# Swapping residues in an antibody Fv against a Roseburia DUF4854 protein

The target was a DUF4854 domain-containing protein from unclassified Roseburia, possibly a single domain of it.

Target sequence: MEILSEKDTLIYKYTFDEQVITDDVDGDKVKASLEKSLAQQDATMQNVANSLTSYIDQDPIKVRVEYVDADGTTLCKKEYTSGN

Starting Fv, with heavy (HC) and light (LC) chains each numbered sequentially: VH: QVQLVQSGAEVKKPGSSVKVSCKASGGTFSNFVISWVRQAPGQGLEWMGWIAVRKGKTNYAQKFQGRVIITADESSNTAYMELNSLKSEDTAVYYCAKVRNEYVGDLPLPITGAFDIWGQGTMVTVSS VL: DIVLTQTPLSLPVSLGDQASISCRSSQSNLLLRLILQKHWYLQKPGQSPKLLIYKASNRASGVPDRFSGSGSGTDFTLKISRVEAEDLGVYFCSQSLLLLLTTFGAGTKLELK

Folding the sequences together gives this model.
């Protein structure tokens, strides 16, 4: 898991070590499964975004989660903005 | 070099309150996040909550929500933890600790949540 | 709630031994397993805890290179390549998420046989 910053956004980026989407795998189903798993933590990630305003002056600040396949293809991402 | 020095040991009766102080020296206190951790005799560590000093924002562990109040006074470089409605189970050593900042790009953030500097501890004994 | 299970709870050693301490998180969600930060603390007898390892494998300032940390999924491990007398005490694993939560393991007492 990499933690990066861009402008007003803190990014949690996970790149899989091996391809999750292969010729024998339904890519849309994999993406939907990752999106569902990510959505289970919406409240948690919203709290992460809100808590960042306790440490830094940026307001609003954003937190983005990105899942990336081994070849660099974005599988899914979701963004949370402080104050929501 | 950052140091945290806590107030002395206290003996309290059940139902009373205690307020432990944690004075910082070195660094810039307003940029600190101060966490409080307790340890009952012969037991492990239990996180209680934290304060981000500059903005006065707090977060409390669910177990202590409603009983703990964490504050900071920038004029004295001192953080405080108050625990109310004391019970014998609250007998413990209470530690303050500074949260380590890590760089994310150019931003020094408490992103890891590691406690890199600890106070010496304050023994609080709750007995009749 | 996240539960950290440390094993063993007591680890008797001779000086010069290798030592290995394991910590397992109860967290099953993929995102939380990836973003929860993993740490190790040492509490020597009569002293405050001290940060030993942060972010699973980074040694804190002044920590000798005989200490190493590694993580794999829900499991993370502290190893001491050659135990010295100054290493005796209680080791605590920890997980935290941007100070929204912090959890400690029950501790492992490293002690002489």
């Amino acid at each position: 898991m990499e933690i990066l910053s861009e402008k007003d956004t803190l990014i949690y980026k996970y790149t899989f070590d091996e391809q999750v989407i292969t010729d024998d795998v339904d890519g849309d189903k994999v993406k939907a499964s990752l999106e569902k798993s990510l959505a289970q933590q919406d409240a948690t990630m919203q709290n992460v975004a809100n808590s960042l305003t306790s440490y830094i002056d940026q307001d609003p600040i954003k937190v983005r989660v990105e899942y990336v396949d081994a070849d660099g293809t974005t599988l899914c991402k979701k963004e949370y903005t402080s104050g929501n | 070099q950052v140091q945290l020095v806590q107030s002395g040991a206290e003996v309290k009766k059940p139902g009373s309150s205690v307020k432990v102080s944690c004075k910082a020296s070195g660094g810039t206190f307003s940029n600190f996040v101060i966490s409080w951790v307790r340890q009952a005799p012969g037991q492990g560590l239990e996180w209680m909550g934290w304060i981000a000093v500059r903005k006065g924002k707090t977060n409390y562990a669910q177990k202590f929500q409603g009983r703990v109040i964490i504050t900071a006074d920038e004029s004295s470089n001192t953080a405080y933890m108050e625990l109310n409605s004391l019970k014998s189970e609250d007998t413990a050593v209470y530690y303050c600790a500074k949260v380590r900042n890590e760089y994310v790009g150019d931003l020094p953030l408490p992103i890891t949540g590691a406690f890199d500097i600890w106070g010496q501890g304050t023994m609080v004994t709750v007995s009749s | 709630d996240i539960v950290l299970t440390q094993t063993p709870l007591s680890l008797p050693v001779s000086l010069g031994d290798q030592a290995s301490i394991s910590c397992r998180s109860s967290q099953s969600n993929l995102l939380l397993r990836l973003i929860l930060q993993k740490h190790w603390y040492l509490q020597k007898p009569g002293q405050s805890p001290k940060l030993l390892i942060y972010k699973a494998s980074n040694r804190a300032s002044g920590v000798p290179d005989r200490f190493s940390g590694s993580g794999s999924g829900t499991d993370f491990t502290l190893k001491i390549s050659r135990v010295e007398a100054e290493d005796l005490g209680v080791y605590f694993c920890s997980q935290s998420l941007l100070l929204l939560l912090t959890t400690f393991g029950a501790g492992t007492k490293l002690e002489l046989k």

All structures and binding outcomes here came from computation, and none was measured.

## Design 1: HC Val99→Ile

HC Val99→Ile presumably left the binder on par with the incumbent, which at this point was the starting Fv. Neither side chain at this CDR-H3 position kept in touch with the target, so the added methylene had no evident surface to work against. The swap was not kept.

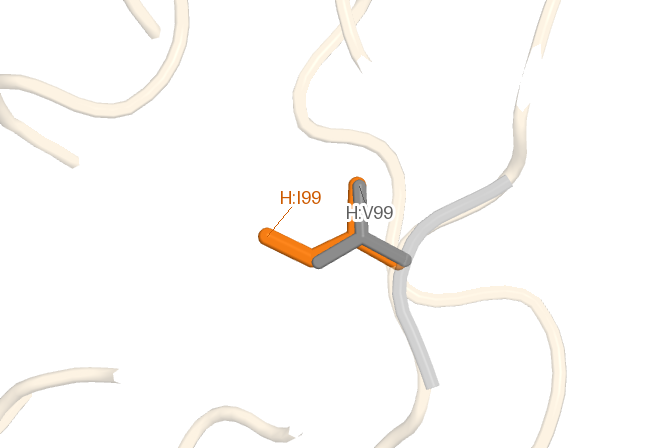
HC Val99→Ile, with the old side chain gray and the new one orange; target residues, blue in these close-ups, are too distant to appear. Each close-up shows one of several predicted models, with close polar atoms joined by dashes; a bond that most other predictions lack is treated as absent in the text.

## Design 2: HC Ala52→Glu and HC Pro110→Ile

Scoring HC Ala52→Glu with HC Pro110→Ile suggested much poorer binding, and the pair was dropped. Ala52 in CDR-H2 had rested against target Ser54, and Pro110 in CDR-H3 against neighboring Tyr55. The variant could not be placed reliably on the target. Glutamate may have crowded a tight spot, or losing proline may have relaxed the loop.

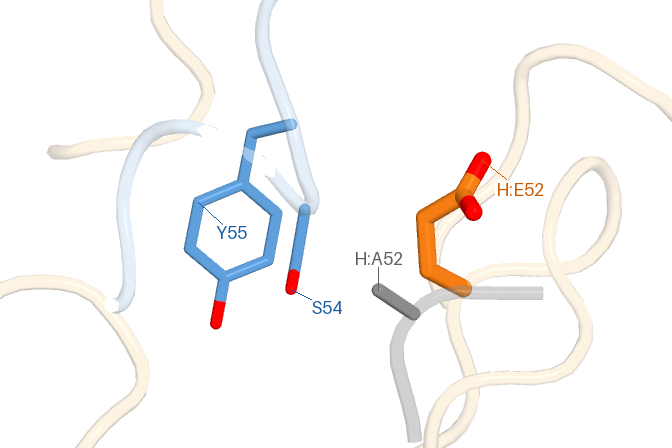
HC Ala52→Glu beside target Ser54 and Tyr55.

## Design 3: LC Leu98→Asp

In the presence of LC Leu98→Asp, predicted binding appeared enhanced, and this design became the incumbent. The CDR-L3 leucine had leaned on target Val48 and Leu52. Aspartate kept the Val48 contact and formed hydrogen bonds to target Ser51 and Tyr55.

Hydroxyl groups bordered this greasy helical patch, and a short polar side chain could use them where leucine could not. That plausibly outweighed the losses elsewhere, which included a backbone hydrogen bond from HC Val104 to target Ser5.

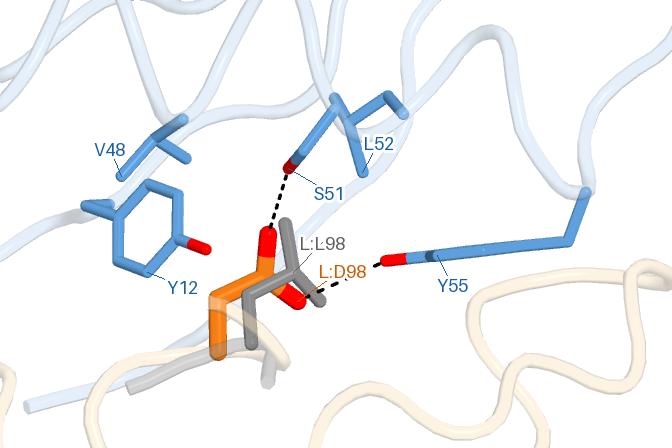
LC Leu98→Asp with target Tyr12, Val48, Ser51, Leu52 and Tyr55.

## Design 4: HC Val104→Thr and LC Ile35→Pro

The modeled complex suggested that HC Val104→Thr with LC Ile35→Pro greatly loosened binding, so the incumbent stayed. Val104 in CDR-H3 had lain along target strand residues Ile3, Leu4 and Ser5, which threonine only grazed. Ile35 in CDR-L1 had met target Tyr12 and Met45, whereas proline made no lasting contact.

Threonine trades a methyl for a hydroxyl, and proline restricts the backbone. Either could have disturbed the nonpolar packing.

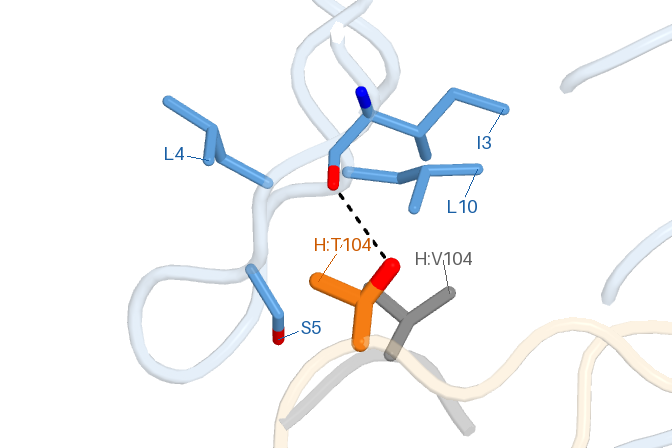
HC Val104→Thr with target Ile3, Leu4, Ser5 and Leu10.

## Design 5: HC Ile111→Val

HC Ile111→Val left the binder's predicted hold about as it was and was set aside. Both side chains at this CDR-H3 position touched target Ile3, so isoleucine's extra carbon seemed dispensable.

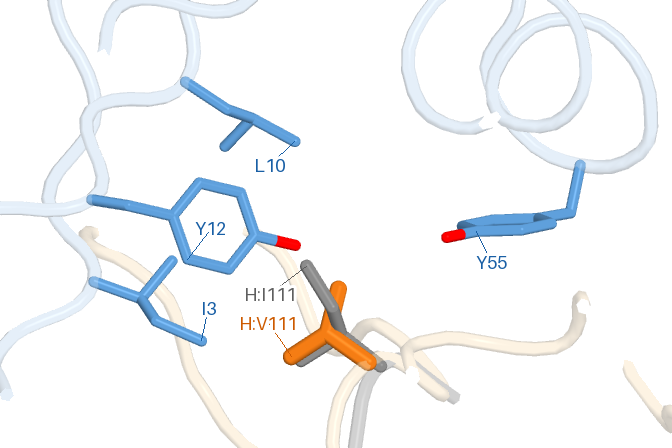
HC Ile111→Val near target Ile3, Leu10, Tyr12 and Tyr55.

## Design 6: LC Leu31→Arg and LC Leu97→Tyr

The LC Leu31→Arg, LC Leu97→Tyr mutant was expected to bind far less avidly than the incumbent and was discarded. Leu31 in CDR-L1 had nestled among target Leu38, Met45 and Val65, while Leu97 in CDR-L3 had only brushed target Thr44. No trustworthy binding arrangement emerged for the variant. Burying arginine's charge among hydrophobic residues would be costly, although the bulky tyrosine may also have interfered.

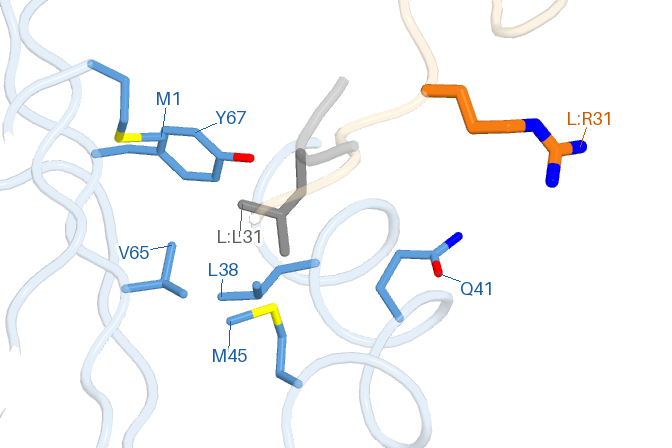
LC Leu31→Arg, laid onto the earlier design's pose, with target Met1, Leu38, Gln41, Met45, Val65 and Tyr67.

## Design 7: HC Val104→His and HC Gly105→Leu

HC Val104→His with HC Gly105→Leu presumably made a binder comparable to the incumbent, which was retained. Histidine kept valine's contact with target Ile3 and met Leu10 instead of Leu4 and Ser5. Where glycine had skimmed target Ser5, leucine touched Ser5, Lys7 and Asp8, and its backbone hydrogen-bonded to Ser5.

The added contacts brought no net gain, perhaps because leucine is a poor partner for charged residues, or because the swaps offset each other.

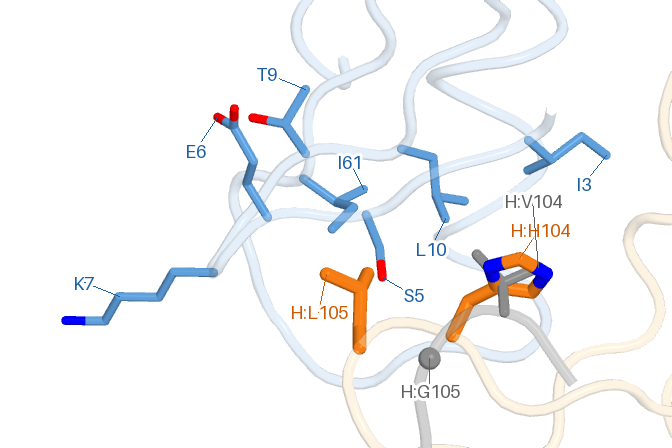
HC Val104→His and HC Gly105→Leu with target Ile3, Ser5, Glu6, Lys7, Thr9, Leu10 and Ile61.

## Design 8: HC Leu109→Ile and LC Leu32→Gly

Scoring HC Leu109→Ile with LC Leu32→Gly suggested poorer binding, and neither was adopted. At position 109 in CDR-H3, both isomers contacted target Leu10, Tyr55 and Ile56. In CDR-L1, glycine gave up most of leucine's contact with target Gln41. That lost surface was the visible cost, but isoleucine may also have fitted less well.

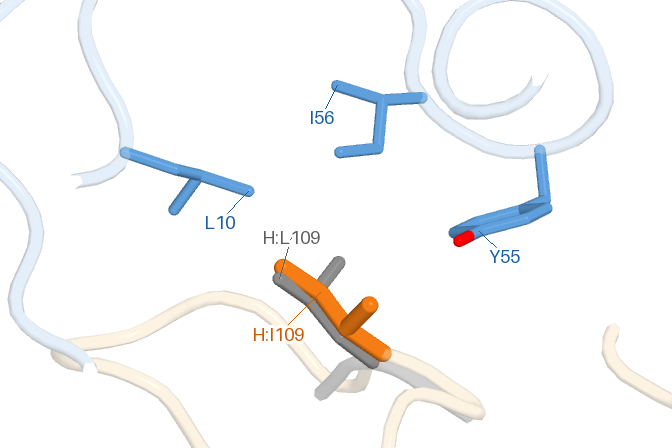
HC Leu109→Ile among target Leu10, Tyr55 and Ile56.

## Design 9: HC Arg54→Tyr and LC Asp98→Asn

With HC Arg54→Tyr and LC Asp98→Asn present, predicted binding appeared essentially unaffected, so the incumbent stood. Arg54 in CDR-H2 had formed a salt bridge with target Asp57 and a hydrogen bond to the Tyr55 backbone. Tyrosine instead lay against Asp57 and hydrogen-bonded to it, and HC Lys55 also lost its salt bridge there. Asn98 kept the target Val48 contact but hydrogen-bonded to Tyr12 instead of Ser51 and Tyr55.

Unless the swaps compensated for each other, neutral hydrogen-bonding groups could apparently stand in for both charges.

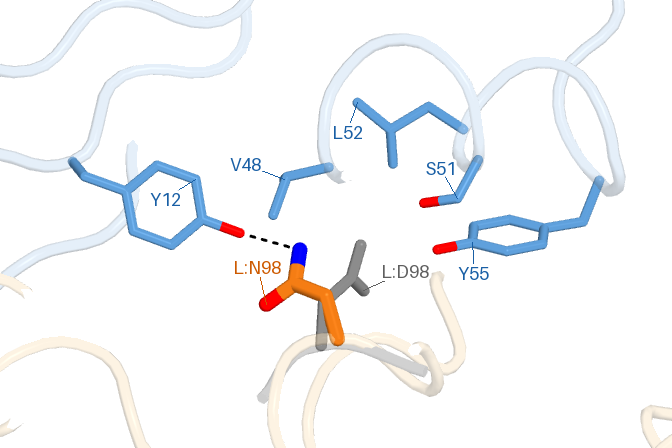
LC Asp98→Asn with target Tyr12, Val48, Ser51, Leu52 and Tyr55.

## Design 10: HC Val104→Ala and LC Leu34→Lys

In the modeled complex, HC Val104→Ala with LC Leu34→Lys loosened binding sharply, and the pair was rejected. Alanine made a backbone hydrogen bond to target Ser5 but lost valine's packing along Ile3, Leu4 and Ser5. In CDR-L1, lysine kept leucine's contact with target Tyr14 but not with Met1. LC Asn29 also lost its hydrogen bonds to target Ser37 and Gln40.

Both swaps reduced hydrophobic contact, so the blame could not be assigned to just one.

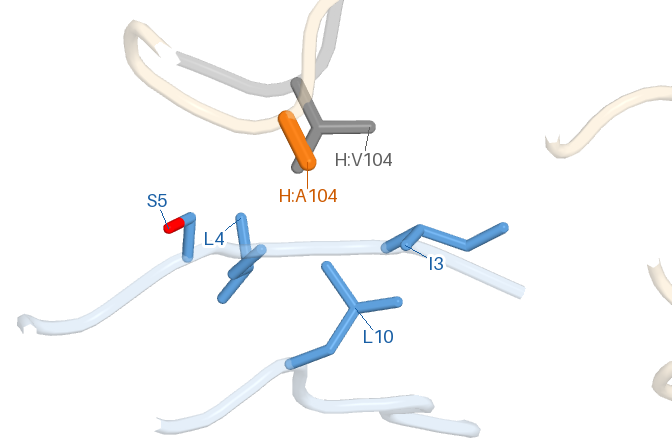
HC Val104→Ala with target Ile3, Leu4, Ser5 and Leu10.

## Design 11: LC Leu31→Ile

LC Leu31→Ile tightened the binder's predicted hold and became the new incumbent, carrying LC Asp98 with it. Leucine had contacted target Leu38, Met45 and Val65. Isoleucine kept Leu38, shifted to target Leu34, Ser37 and Tyr67, and made a backbone hydrogen bond to Tyr67.

Its neighbors adjusted too. LC Leu34 gained target Phe16 and Tyr67 but left Met1, LC Ile35 traded Tyr12 for Tyr67, and LC Leu30 left Tyr67. Isoleucine branches closer to the backbone than leucine, which may have reseated CDR-L1 between the target's helix and strands.

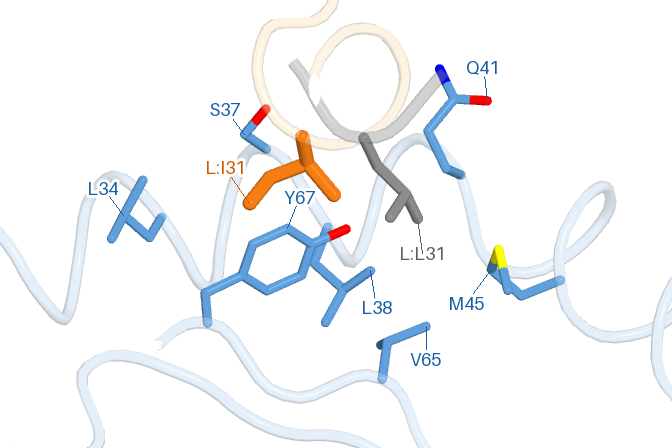
LC Leu31→Ile with target Leu34, Ser37, Leu38, Gln41, Met45, Val65 and Tyr67.

## Design 12: LC Leu30→Phe

The LC Leu30→Phe mutant was expected to bind much as the incumbent did and was not retained. This CDR-L1 leucine had made only glancing contact with target Ser37, while phenylalanine rested on target Leu34. The position probably lay at the rim, where a larger ring buried little useful surface.

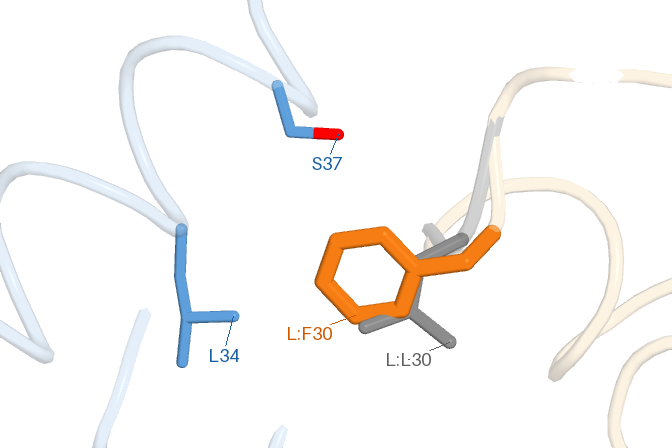
LC Leu30→Phe beside target Leu34 and Ser37.

## Design 13: HC Ile111→Val and LC Ile35→Met

HC Ile111→Val with LC Ile35→Met presumably made the binder superior to the incumbent, and both were carried forward. Val111 kept the target Ile3 contact and added Tyr55. LC Ile35 had touched target Met45 and Tyr67, whereas methionine reached Met1, Tyr12, Val65 and Tyr67.

A long, flexible side chain can thread between aromatic rings. Since the valine swap alone had been neutral in Design 5, methionine was the likelier contributor, but that comparison predated LC Ile31, and methionine was never tested alone.

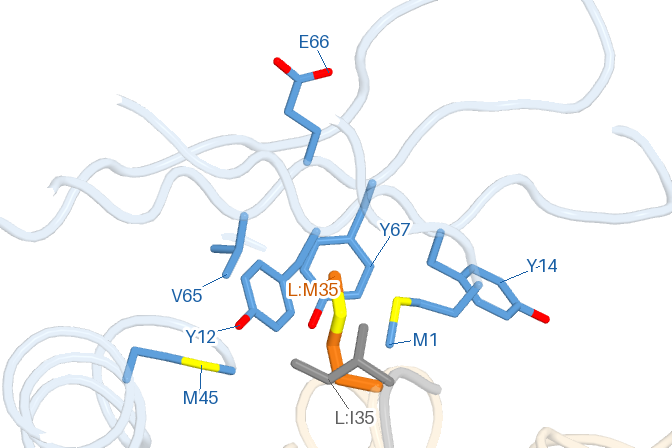
LC Ile35→Met with target Met1, Tyr12, Tyr14, Met45, Val65, Glu66 and Tyr67.

## Design 14: HC Leu109→Ile and HC Val111→Ile

Scoring HC Leu109→Ile with HC Val111→Ile pointed to weaker binding, and the incumbent remained. Position 109 again kept target Leu10, Tyr55 and Ile56, while position 111 kept Ile3 but lost Tyr55. Contacts from HC Lys55 to target Asp57 and from LC Gln37 to target Met1 also faded.

Both designs containing Ile109 had fallen behind, hinting that leucine's shape fitted better. Its contacts did not explain why, and each design included another swap.

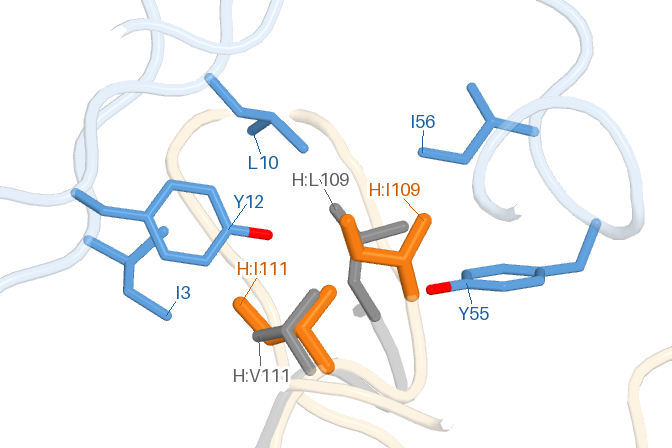
HC Leu109→Ile and HC Val111→Ile with target Ile3, Leu10, Tyr12, Tyr55 and Ile56.

## Design 15: LC Ile31→Leu

In the presence of LC Ile31→Leu, predicted binding appeared greatly diminished, so isoleucine stayed. Leucine returned to target Met45 and Val65, abandoning Leu34, Ser37, Leu38 and Tyr67, along with the backbone hydrogen bond. LC Asn29 lost a hydrogen bond to target Ser37, and LC Leu34 left target Phe16.

This reversal supported Design 11: between two equally large, hydrophobic isomers, branching seemed to determine how the loop sat.

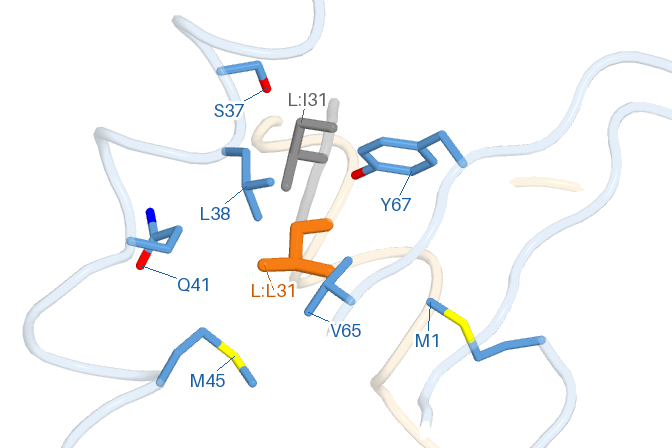
LC Ile31→Leu with target Met1, Ser37, Leu38, Gln41, Met45, Val65 and Tyr67.

## The resulting Fv

Design 13 was the best overall, combining HC Ile111→Val with LC Leu31→Ile, Ile35→Met and Leu98→Asp. It was predicted to bind far better than the starting Fv, with a confidently modeled interface.

Final sequence: VH: QVQLVQSGAEVKKPGSSVKVSCKASGGTFSNFVISWVRQAPGQGLEWMGWIAVRKGKTNYAQKFQGRVIITADESSNTAYMELNSLKSEDTAVYYCAKVRNEYVGDLPLPVTGAFDIWGQGTMVTVSS VL: DIVLTQTPLSLPVSLGDQASISCRSSQSNLILRLMLQKHWYLQKPGQSPKLLIYKASNRASGVPDRFSGSGSGTDFTLKISRVEAEDLGVYFCSQSLDLLLTTFGAGTKLELK

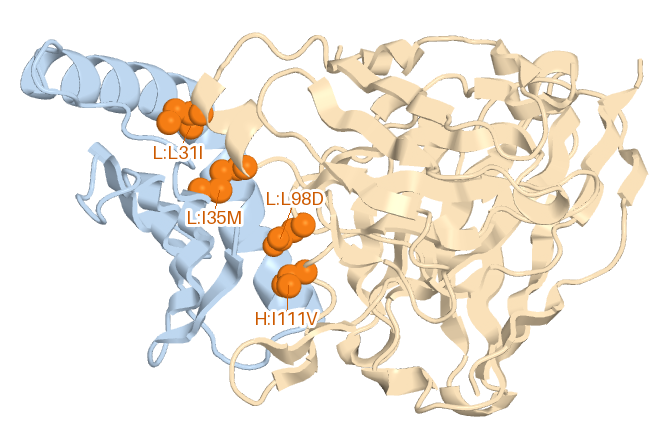
The whole final complex, with the target pale blue, the binder pale orange and side chains that differ from the start as orange spheres.

## What this target wants from a binder

The predictions favored a closely fitted, hydrophobic CDR-L1. The clearest preference was isoleucine at LC 31, against target Leu38 and Tyr67. Beside it, the best design had LC Leu34 and Met35 on the target's aromatic residues, LC Leu32 on Gln41, and LC Asn29 hydrogen-bonded to Ser37 and Gln40.

At LC 98, the predictions favored a short polar side chain within reach of target hydroxyls. Aspartate's partner was target Tyr12 in the final model, so polarity may have mattered more than any particular bond.

In CDR-H3, HC Val104, Leu109, Pro110 and Val111 supplied nonpolar cover for target Ile3, Leu10, Tyr55 and Ile56. In CDR-H2, small HC Ala52 sat against target Ser54, while HC Arg54 and Lys55 paired with Asp57.

The predictions disfavored leucine at LC 31. With less certainty, because the swaps came in pairs, they also disfavored charges at LC 31, LC 34 or HC 52, proline at LC 35, glycine at LC 32, tyrosine at LC 97, alanine or threonine at HC 104, and isoleucine at HC 109 or 110. Extra bulk at HC 99 or LC 30 brought no predicted benefit.